The target was a DUF2835 family protein from Shewanellaceae.

Target sequence: MEFTFSISVSAKQYLAFYQGAATHVDVIDDTGRHLQINARYFRSFVTVSGIQGRFKLTLDSNGSFIELNRL

Starting antibody Fv, with its heavy chain (HC) and light chain (LC) each numbered sequentially: VH: EVQLQQSGTVLARPGASVKMSCEASGYVSSDDEMHWVKQRPGQGLEWIGAIELENGLTSYIQKFKGKAKLTAVTSTTSVYMELSSLTNEDSAVYYCTLEAFIEGDYYWGQGTLVTVSA VL: EIVLTQSPVTLSVTPGDSVSLSCRASRDVVYFLHWFQQTSHESPRLLIKYASTRASGIPSRFSGSGSGTDFTLSINSVETEDFGMYFCQQDKTDLYTFGGGTKLEIK

Backbone model:
Amino acid sequence: MEFTFSISVSAKQYLAFYQGAATHVDVIDDTGRHLQINARYFRSFVTVSGIQGRFKLTLDSNGSFIELNRL
Amino acid sequence: EVQLQQSGTVLARPGASVKMSCEASGYVSSDDEMHWVKQRPGQGLEWIGAIELENGLTSYIQKFKGKAKLTAVTSTTSVYMELSSLTNEDSAVYYCTLEAFIEGDYYWGQGTLVTVSA
Amino acid sequence: EIVLTQSPVTLSVTPGDSVSLSCRASRDVVYFLHWFQQTSHESPRLLIKYASTRASGIPSRFSGSGSGTDFTLSINSVETEDFGMYFCQQDKTDLYTFGGGTKLEIK
Repeated sequence: MEFTFSISVSAKQYLAFYQGAATHVDVIDDTGRHLQINARYFRSFVTVSGIQGRFKLTLDSNGSFIELNRL
Repeated sequence: EVQLQQSGTVLARPGASVKMSCEASGYVSSDDEMHWVKQRPGQGLEWIGAIELENGLTSYIQKFKGKAKLTAVTSTTSVYMELSSLTNEDSAVYYCTLEAFIEGDYYWGQGTLVTVSA
Repeated sequence: EIVLTQSPVTLSVTPGDSVSLSCRASRDVVYFLHWFQQTSHESPRLLIKYASTRASGIPSRFSGSGSGTDFTLSINSVETEDFGMYFCQQDKTDLYTFGGGTKLEIK
């Protein structure tokens, strides 16, 4: 299963996940589906500007994480 | 508070394999990740790899691909590391460390001493 | 692989001195840089997480600063229990790495 979405999270907001606020980033994909994505999967994309851009999430047939790619 | 208990000292011969364990007690989230670290006597810390507790997804530094294998049991908070084709260079203390994702804390086991000798 | 270079390799001080330890990353790690202490054949323990946040139970004489590629661990008024090894570690990527360590020893 593939999901595409836009995200805009500041570096400060992303750090808050590691300080106990939440484990998952809530997004709405391009078709209006609600996703909860483990924040750790975004870590490699974080910059001083946080996480900005468009992404593709790939899950297997059971809904388990396969990969997250920047588009 | 999370505590990690590692399996006991191993004496092994060159060419053998060893499997060691790390069991977490206390509050552990399925979002947490178990990491393994090597330290030879008088030397620094060397990262081996990690396993995500939720899905068993593993990562390894290139040096340990094919040398180390991480597995987890889905019904427990136990993680195992198997080292294969042992040589003298594998003689070290091996630590497990739990990365608590939300808090960003690291909890360390007591270490497992592996000694490889002919 | 992100290389972390720690300096100095060894730092000899008298209790009461204030010191700074450096960690430099080969690539931008933002704030995904942590500091660990290892004393006298014990397991490492976390001192500073995410460049500047003290871990639970860590005395206020320890502080961290920096971001990107240049990071500093500071110890104000070194105490006798502080002697040992200090390692930086990055988890910006899923291939974690440690620095080579700085030995803090009594002069």

All structures, and all judgments of whether a mutation strengthened, weakened or preserved binding, were computed rather than measured.

The first mutant carried LC Y96E, in CDR-L3, where Tyr96 had hydrogen-bonded to target Arg43. Computationally, it bound comparably to the parent sequence, which was kept. The mutant could not be placed reliably on the target, so whether glutamate paired with the arginine remained unknown.

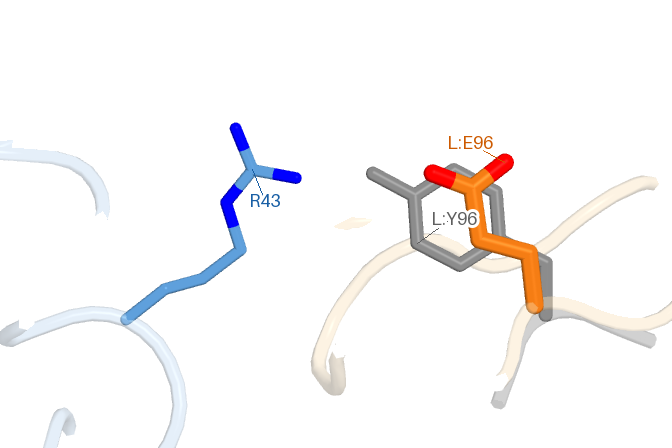
LC Y96E beside target Arg43, with the old side chain in gray, the new one in orange and target residues in blue. Here and below, any dashes link polar atoms that lie close in one sampled model; only those that persist from model to model count as bonds in the text.

LC D91F, also in CDR-L3, replaced an aspartate that formed a salt bridge with target Arg43 and hydrogen-bonded to it through its own backbone. In the prediction, the mutation seemed to help binding greatly, and the mutant became the parent sequence. Phe91 kept the backbone bond and lay against the arginine, although HC Glu99 also lost its salt bridge to Arg43. Arginine offers a flat guanidinium group and a hydrocarbon stem, and covering these was probably worth more here than pairing the charge.

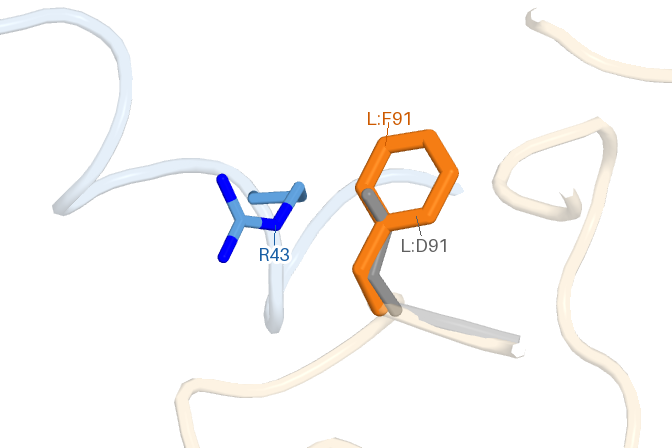
LC D91F and target Arg43.

HC E103I was paired with LC K92M. Glu103, in CDR-H3, had only grazed target Tyr18, Gln19 and Gly20, while Lys92, in CDR-L3, hydrogen-bonded to the backbone of target Ser44 and Val46. The computed call was much worse, and the pair was discarded. No dependable pose emerged to explain this. Methionine lacks lysine's hydrogen-bonding amino group, a plausible cost, but the mutations were not tested separately.

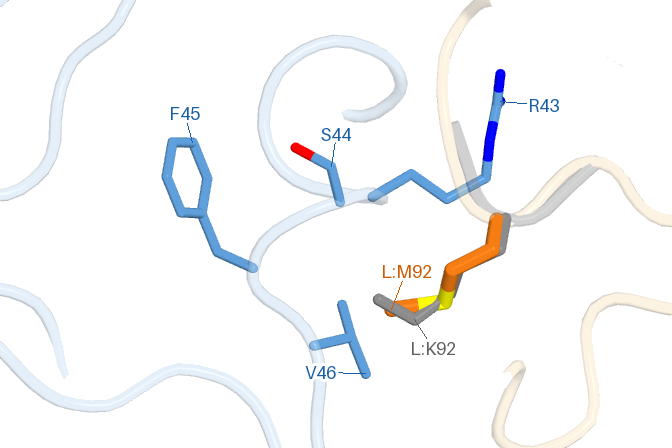
LC K92M with target Arg43, Ser44, Phe45 and Val46.

The combination HC E33T with LC F91V touched two arginine contacts. Glu33, in CDR-H1, had rested against target Arg40 in a salt bridge, and Phe91 covered target Arg43. This variant was expected to bind far less tightly than the parent sequence and was dropped. Its pose was uncertain too. Threonine has no charge and valine has little reach, so either might have been responsible.

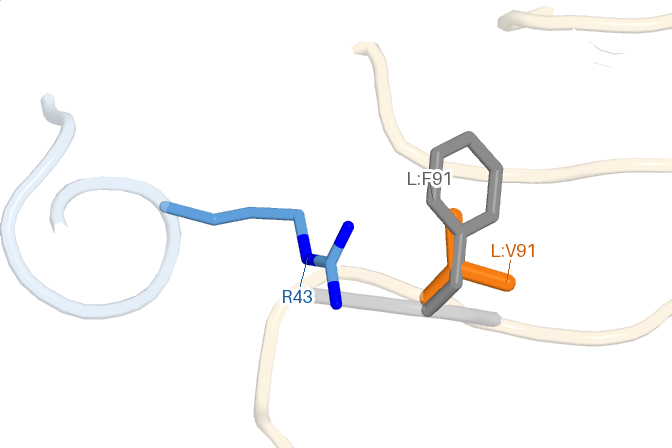
LC F91V and target Arg43.

HC D31S and LC Y31A altered the first CDR of each chain. Asp31 had hydrogen-bonded to target Asn38 and, through its backbone, to Arg40. Tyr31 had leaned on target Leu15 and hydrogen-bonded to the backbone of Ala11 and Leu15. Together the mutations were predicted to be detrimental, and neither was kept. Ser31 retained only the Arg40 bond, and Ala31 scarcely reached Leu15. Both side chains were probably too short for their former partners, though their shares of the loss were unclear.

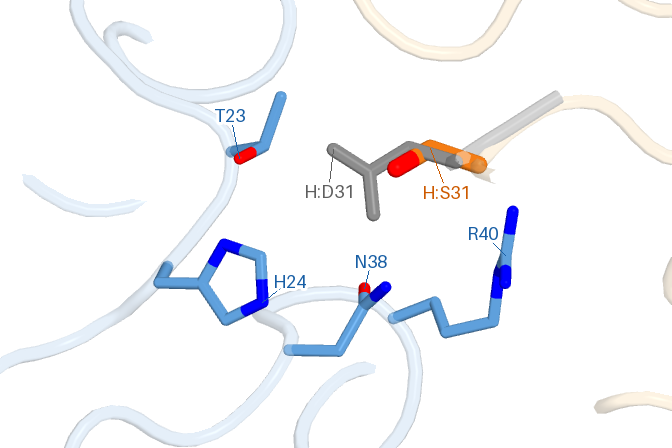
HC D31S with target Thr23, His24, Asn38 and Arg40.

HC E103S changed only the glutamate that brushed target Tyr18, Gln19 and Gly20. The modelled mutant bound about as well as the parent sequence, which stayed in place. Ser103 made no lasting contact, suggesting that the glutamate contributed little in this background.

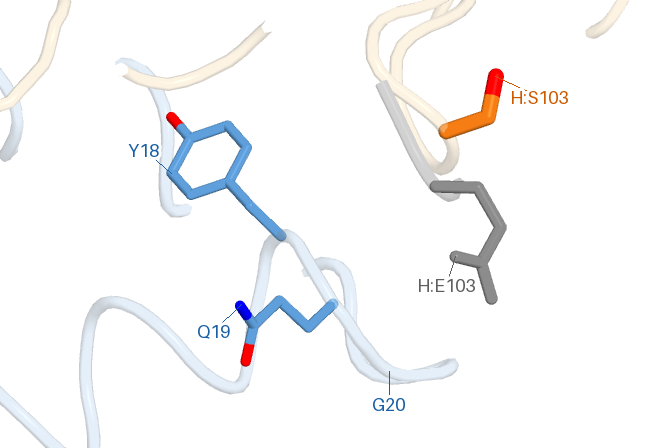
HC E103S with target Tyr18, Gln19 and Gly20.

HC F101M and LC Y50V replaced two aromatic residues. Phe101, in CDR-H3, had contacted target Tyr18, Thr23, Asn38 and Arg40, and Tyr50, in CDR-L2, lay against Leu15 and Tyr18. The pair seemed to help predicted binding substantially, and both entered the parent sequence. Met101 touched Thr23 and Asn38, and Val50 kept the tyrosine's partners. LC Phe91 now reached target Tyr18 and HC Glu103 met Gly20, although HC Glu33 lost its hold on Arg40. Slimmer side chains may have let the loops settle around Tyr18, but neither mutation could be credited alone.

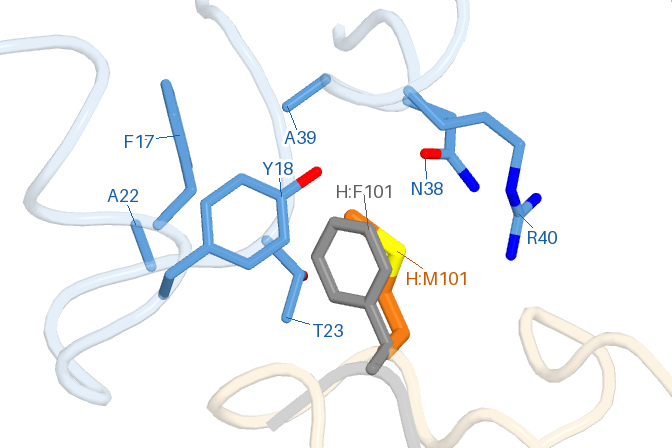
HC F101M with nearby target residues, including Tyr18, Thr23, Asn38 and Arg40.

LC Y31S addressed, by itself, the tyrosine that packed against target Ala11 and Leu15 and bonded to their backbone. The call from the prediction was worse, so Tyr31 stayed. Ser31 still touched Leu15 but made none of those hydrogen bonds. As the earlier alanine had hinted, a hydroxyl probably needed the tyrosine ring to carry it to this helix.

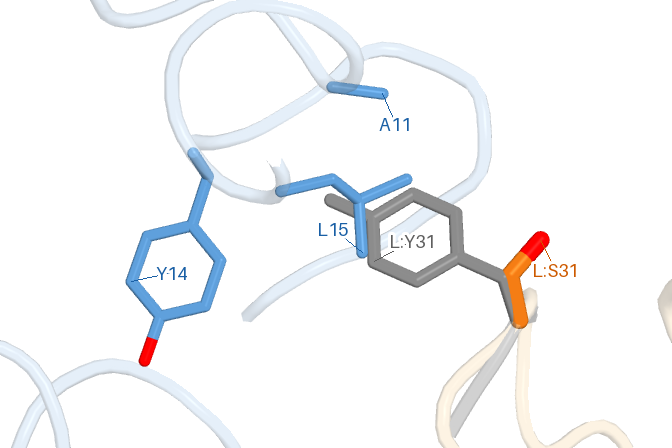
LC Y31S with target Ala11, Tyr14 and Leu15.

HC E103V came with LC K92S. In the parent sequence, Glu103 rested on target Gly20, and Lys92 hydrogen-bonded to the backbone of Arg43, Ser44 and Val46. The variant was expected to bind less tightly and was set aside. Val103 had no stable contact and Ser92 merely skimmed Arg43 and Ser44, while a restored salt bridge from HC Glu33 to target Arg40 did not compensate. Both Lys92 replacements thus pointed to a need for a long hydrogen-bond donor, although each had accompanied a mutation at HC 103.

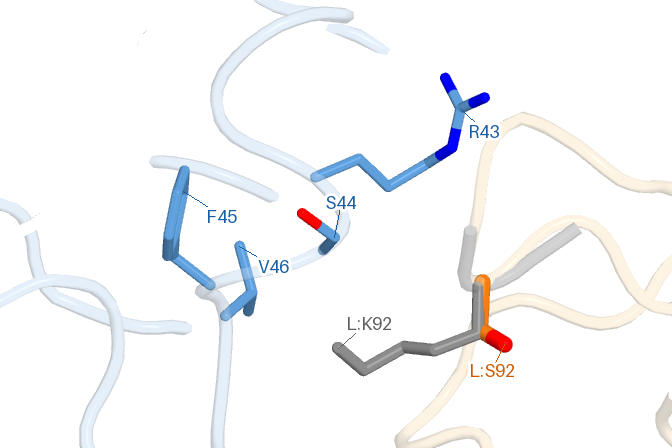
LC K92S with target Arg43, Ser44, Phe45 and Val46.

LC V30T/T53S made two conservative substitutions. Val30, in CDR-L1, had packed against target Thr47, and Thr53, in CDR-L2, lightly touched Gln19. The pair was predicted to harm binding and was not adopted. Thr30 kept Thr47 and added a hydrogen bond to the Val46 backbone, while Ser53 remained marginal. However, LC Lys92 lost side-chain bonds to the backbone of target Arg43 and Ser44, and LC Tyr31 no longer packed against Ala11. The new bond may have come at the expense of neighboring contacts.

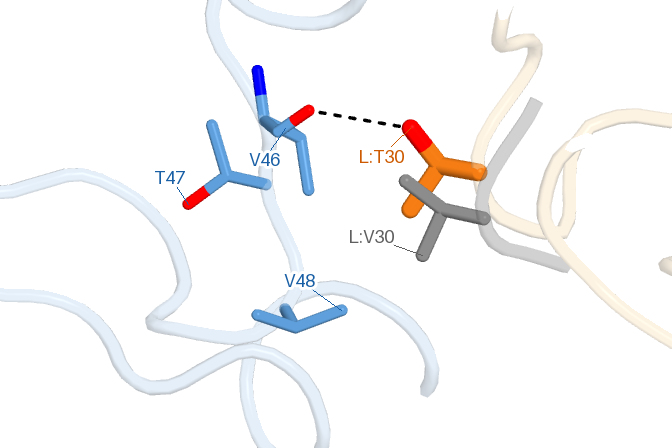
LC V30T with target Val46, Thr47 and Val48.

HC D105H was combined with LC F91L. Asp105, in CDR-H3, had no regular contact with the target, whereas Phe91 packed against Tyr18 and Arg43. Computationally, the mutant matched the parent sequence, which was retained. His105 also stayed clear of the target, and Leu91 reproduced the phenylalanine's contacts, including its backbone bond to Arg43. Nonpolar bulk therefore appeared to matter more at this position than aromaticity.

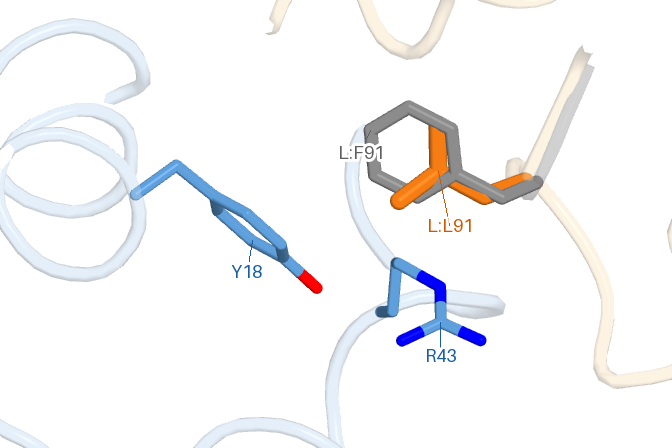
LC F91L with target Tyr18 and Arg43.

HC E103D with LC V50Y shortened the glutamate on target Gly20 and put tyrosine back in place of the valine on Leu15 and Tyr18. In the model this seemed to hurt binding severely, and the parent sequence stood. Asp103 lost Gly20. Tyr50 touched the same residues as valine, but LC Phe91 no longer packed against target Tyr18, nor LC Tyr31 against Ala11. The larger ring may have crowded the site, though the aspartate could have contributed.

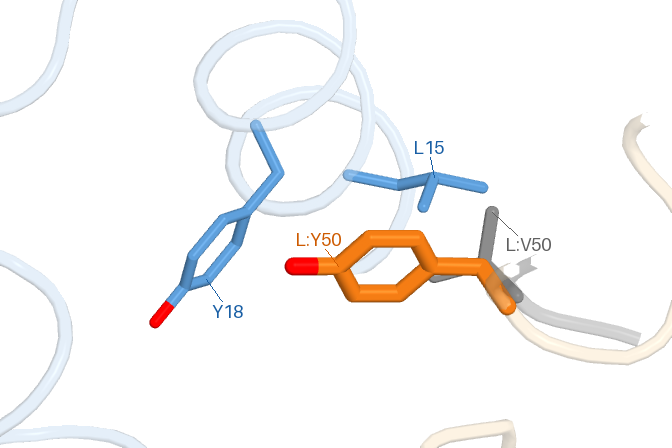
LC V50Y with target Leu15 and Tyr18.

HC Y106F and LC L95V changed residues in CDR-H3 and CDR-L3 that had no persistent target contact. The computed call was better, and both were carried into the parent sequence. The new residues did not engage the target either. Elsewhere, HC Glu33 regained its salt bridge to target Arg40, HC Glu52 packed against that arginine, and HC Asp31 bonded to Thr23, while HC Met101 left Thr23 and Asn38. An indirect shift of the loops was possible, but the contacts did not establish a cause.

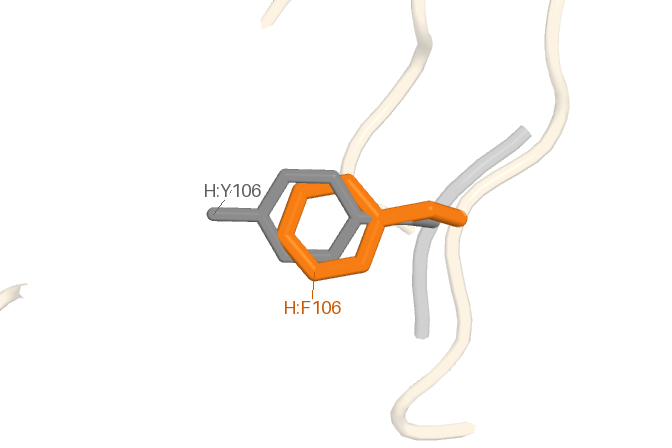
HC Y106F, with no target residue near enough to be drawn.

HC A100S was tried with LC F91S. Ala100, in CDR-H3, made no consistent target contact, and Phe91 lay against target Tyr18 and Arg43. The variant was predicted to bind far more weakly than the parent sequence and was rejected. Ser100 gained no contact, and Ser91 kept the backbone bond to Arg43 but none of the packing. Losing that nonpolar cover was the likelier cause, in line with the other mutants at LC 91.

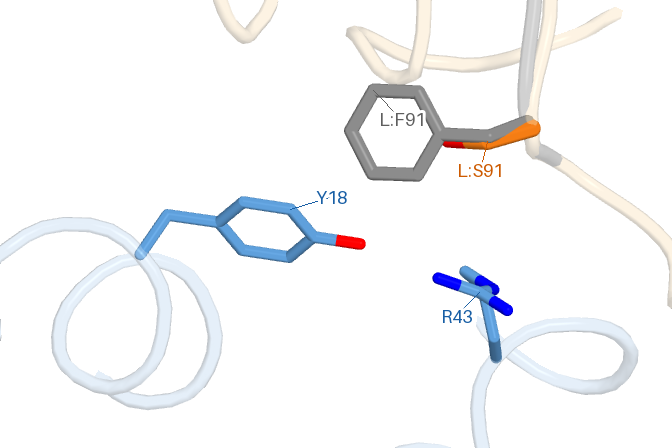
LC F91S with target Tyr18 and Arg43.

HC M101Y with LC V50Y placed tyrosines where Met101 had touched target Tyr18 and Val50 had touched Leu15 and Tyr18. The combination was predicted to be strongly detrimental and was not kept. Tyr101 left Tyr18 for Thr23, Asn38 and Arg40, hydrogen-bonding to Asn38 and the Arg40 backbone. Tyr50 lost Leu15, and LC Phe91 again lost Tyr18. The added hydrogen bonds apparently could not offset poorer packing. Both mutants that restored Tyr50 had fared poorly, making it a suspect, though it was never tested alone.

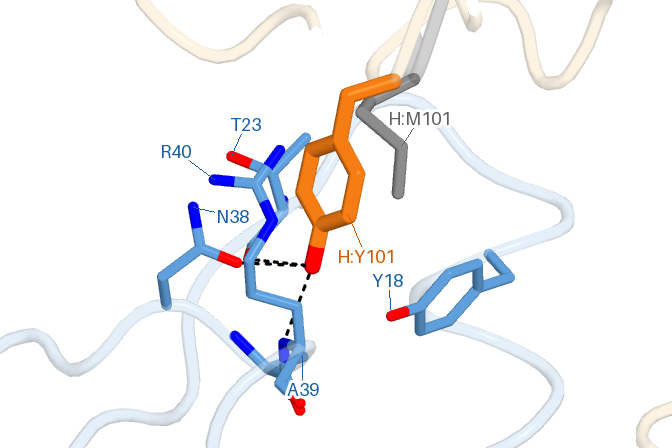
HC M101Y with target Tyr18, Thr23, Asn38, Ala39 and Arg40.

The best design overall carried HC F101M/Y106F and LC Y50V/D91F/L95V. It was predicted to bind far better than the starting antibody, with a confidently modelled interface.

Final sequence: VH: EVQLQQSGTVLARPGASVKMSCEASGYVSSDDEMHWVKQRPGQGLEWIGAIELENGLTSYIQKFKGKAKLTAVTSTTSVYMELSSLTNEDSAVYYCTLEAMIEGDFYWGQGTLVTVSA VL: EIVLTQSPVTLSVTPGDSVSLSCRASRDVVYFLHWFQQTSHESPRLLIKVASTRASGIPSRFSGSGSGTDFTLSINSVETEDFGMYFCQQFKTDVYTFGGGTKLEIK

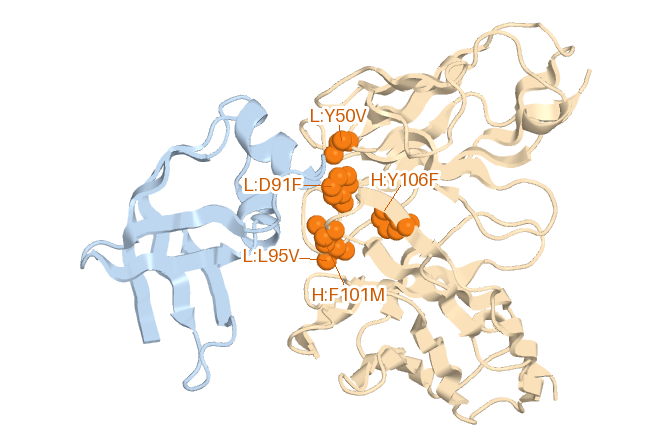
The final complex, with the target in pale blue, the binder in pale orange and the mutated side chains as orange spheres.

For this target, the predictions favored nonpolar packing around Arg43, Tyr18 and Leu15, bordered by polar contacts. LC 91 did best with a large hydrophobic residue, phenylalanine or apparently leucine, while aspartate and the mutants carrying valine or serine fared much worse. Valine at LC 50 and methionine at HC 101 were favored as a pair over aromatic rings. Tyrosine was preferred at LC 31, reaching the backbone of target Ala11 and Leu15, and, less certainly, lysine at LC 92, reaching the backbone of Arg43, Ser44 and Val46. In the best model, HC Glu33 and Glu52 paired with target Arg40, HC Glu52 and Asn55 bonded to Tyr41, and LC Phe32 packed against Tyr14, Arg43 and Val46, although their individual worth was not established. The predictions argued against shortening the long side chains at LC 31, 91 and 92, against tyrosine at LC 50, and against assuming that an extra hydrogen bond or salt bridge would outweigh a good nonpolar fit.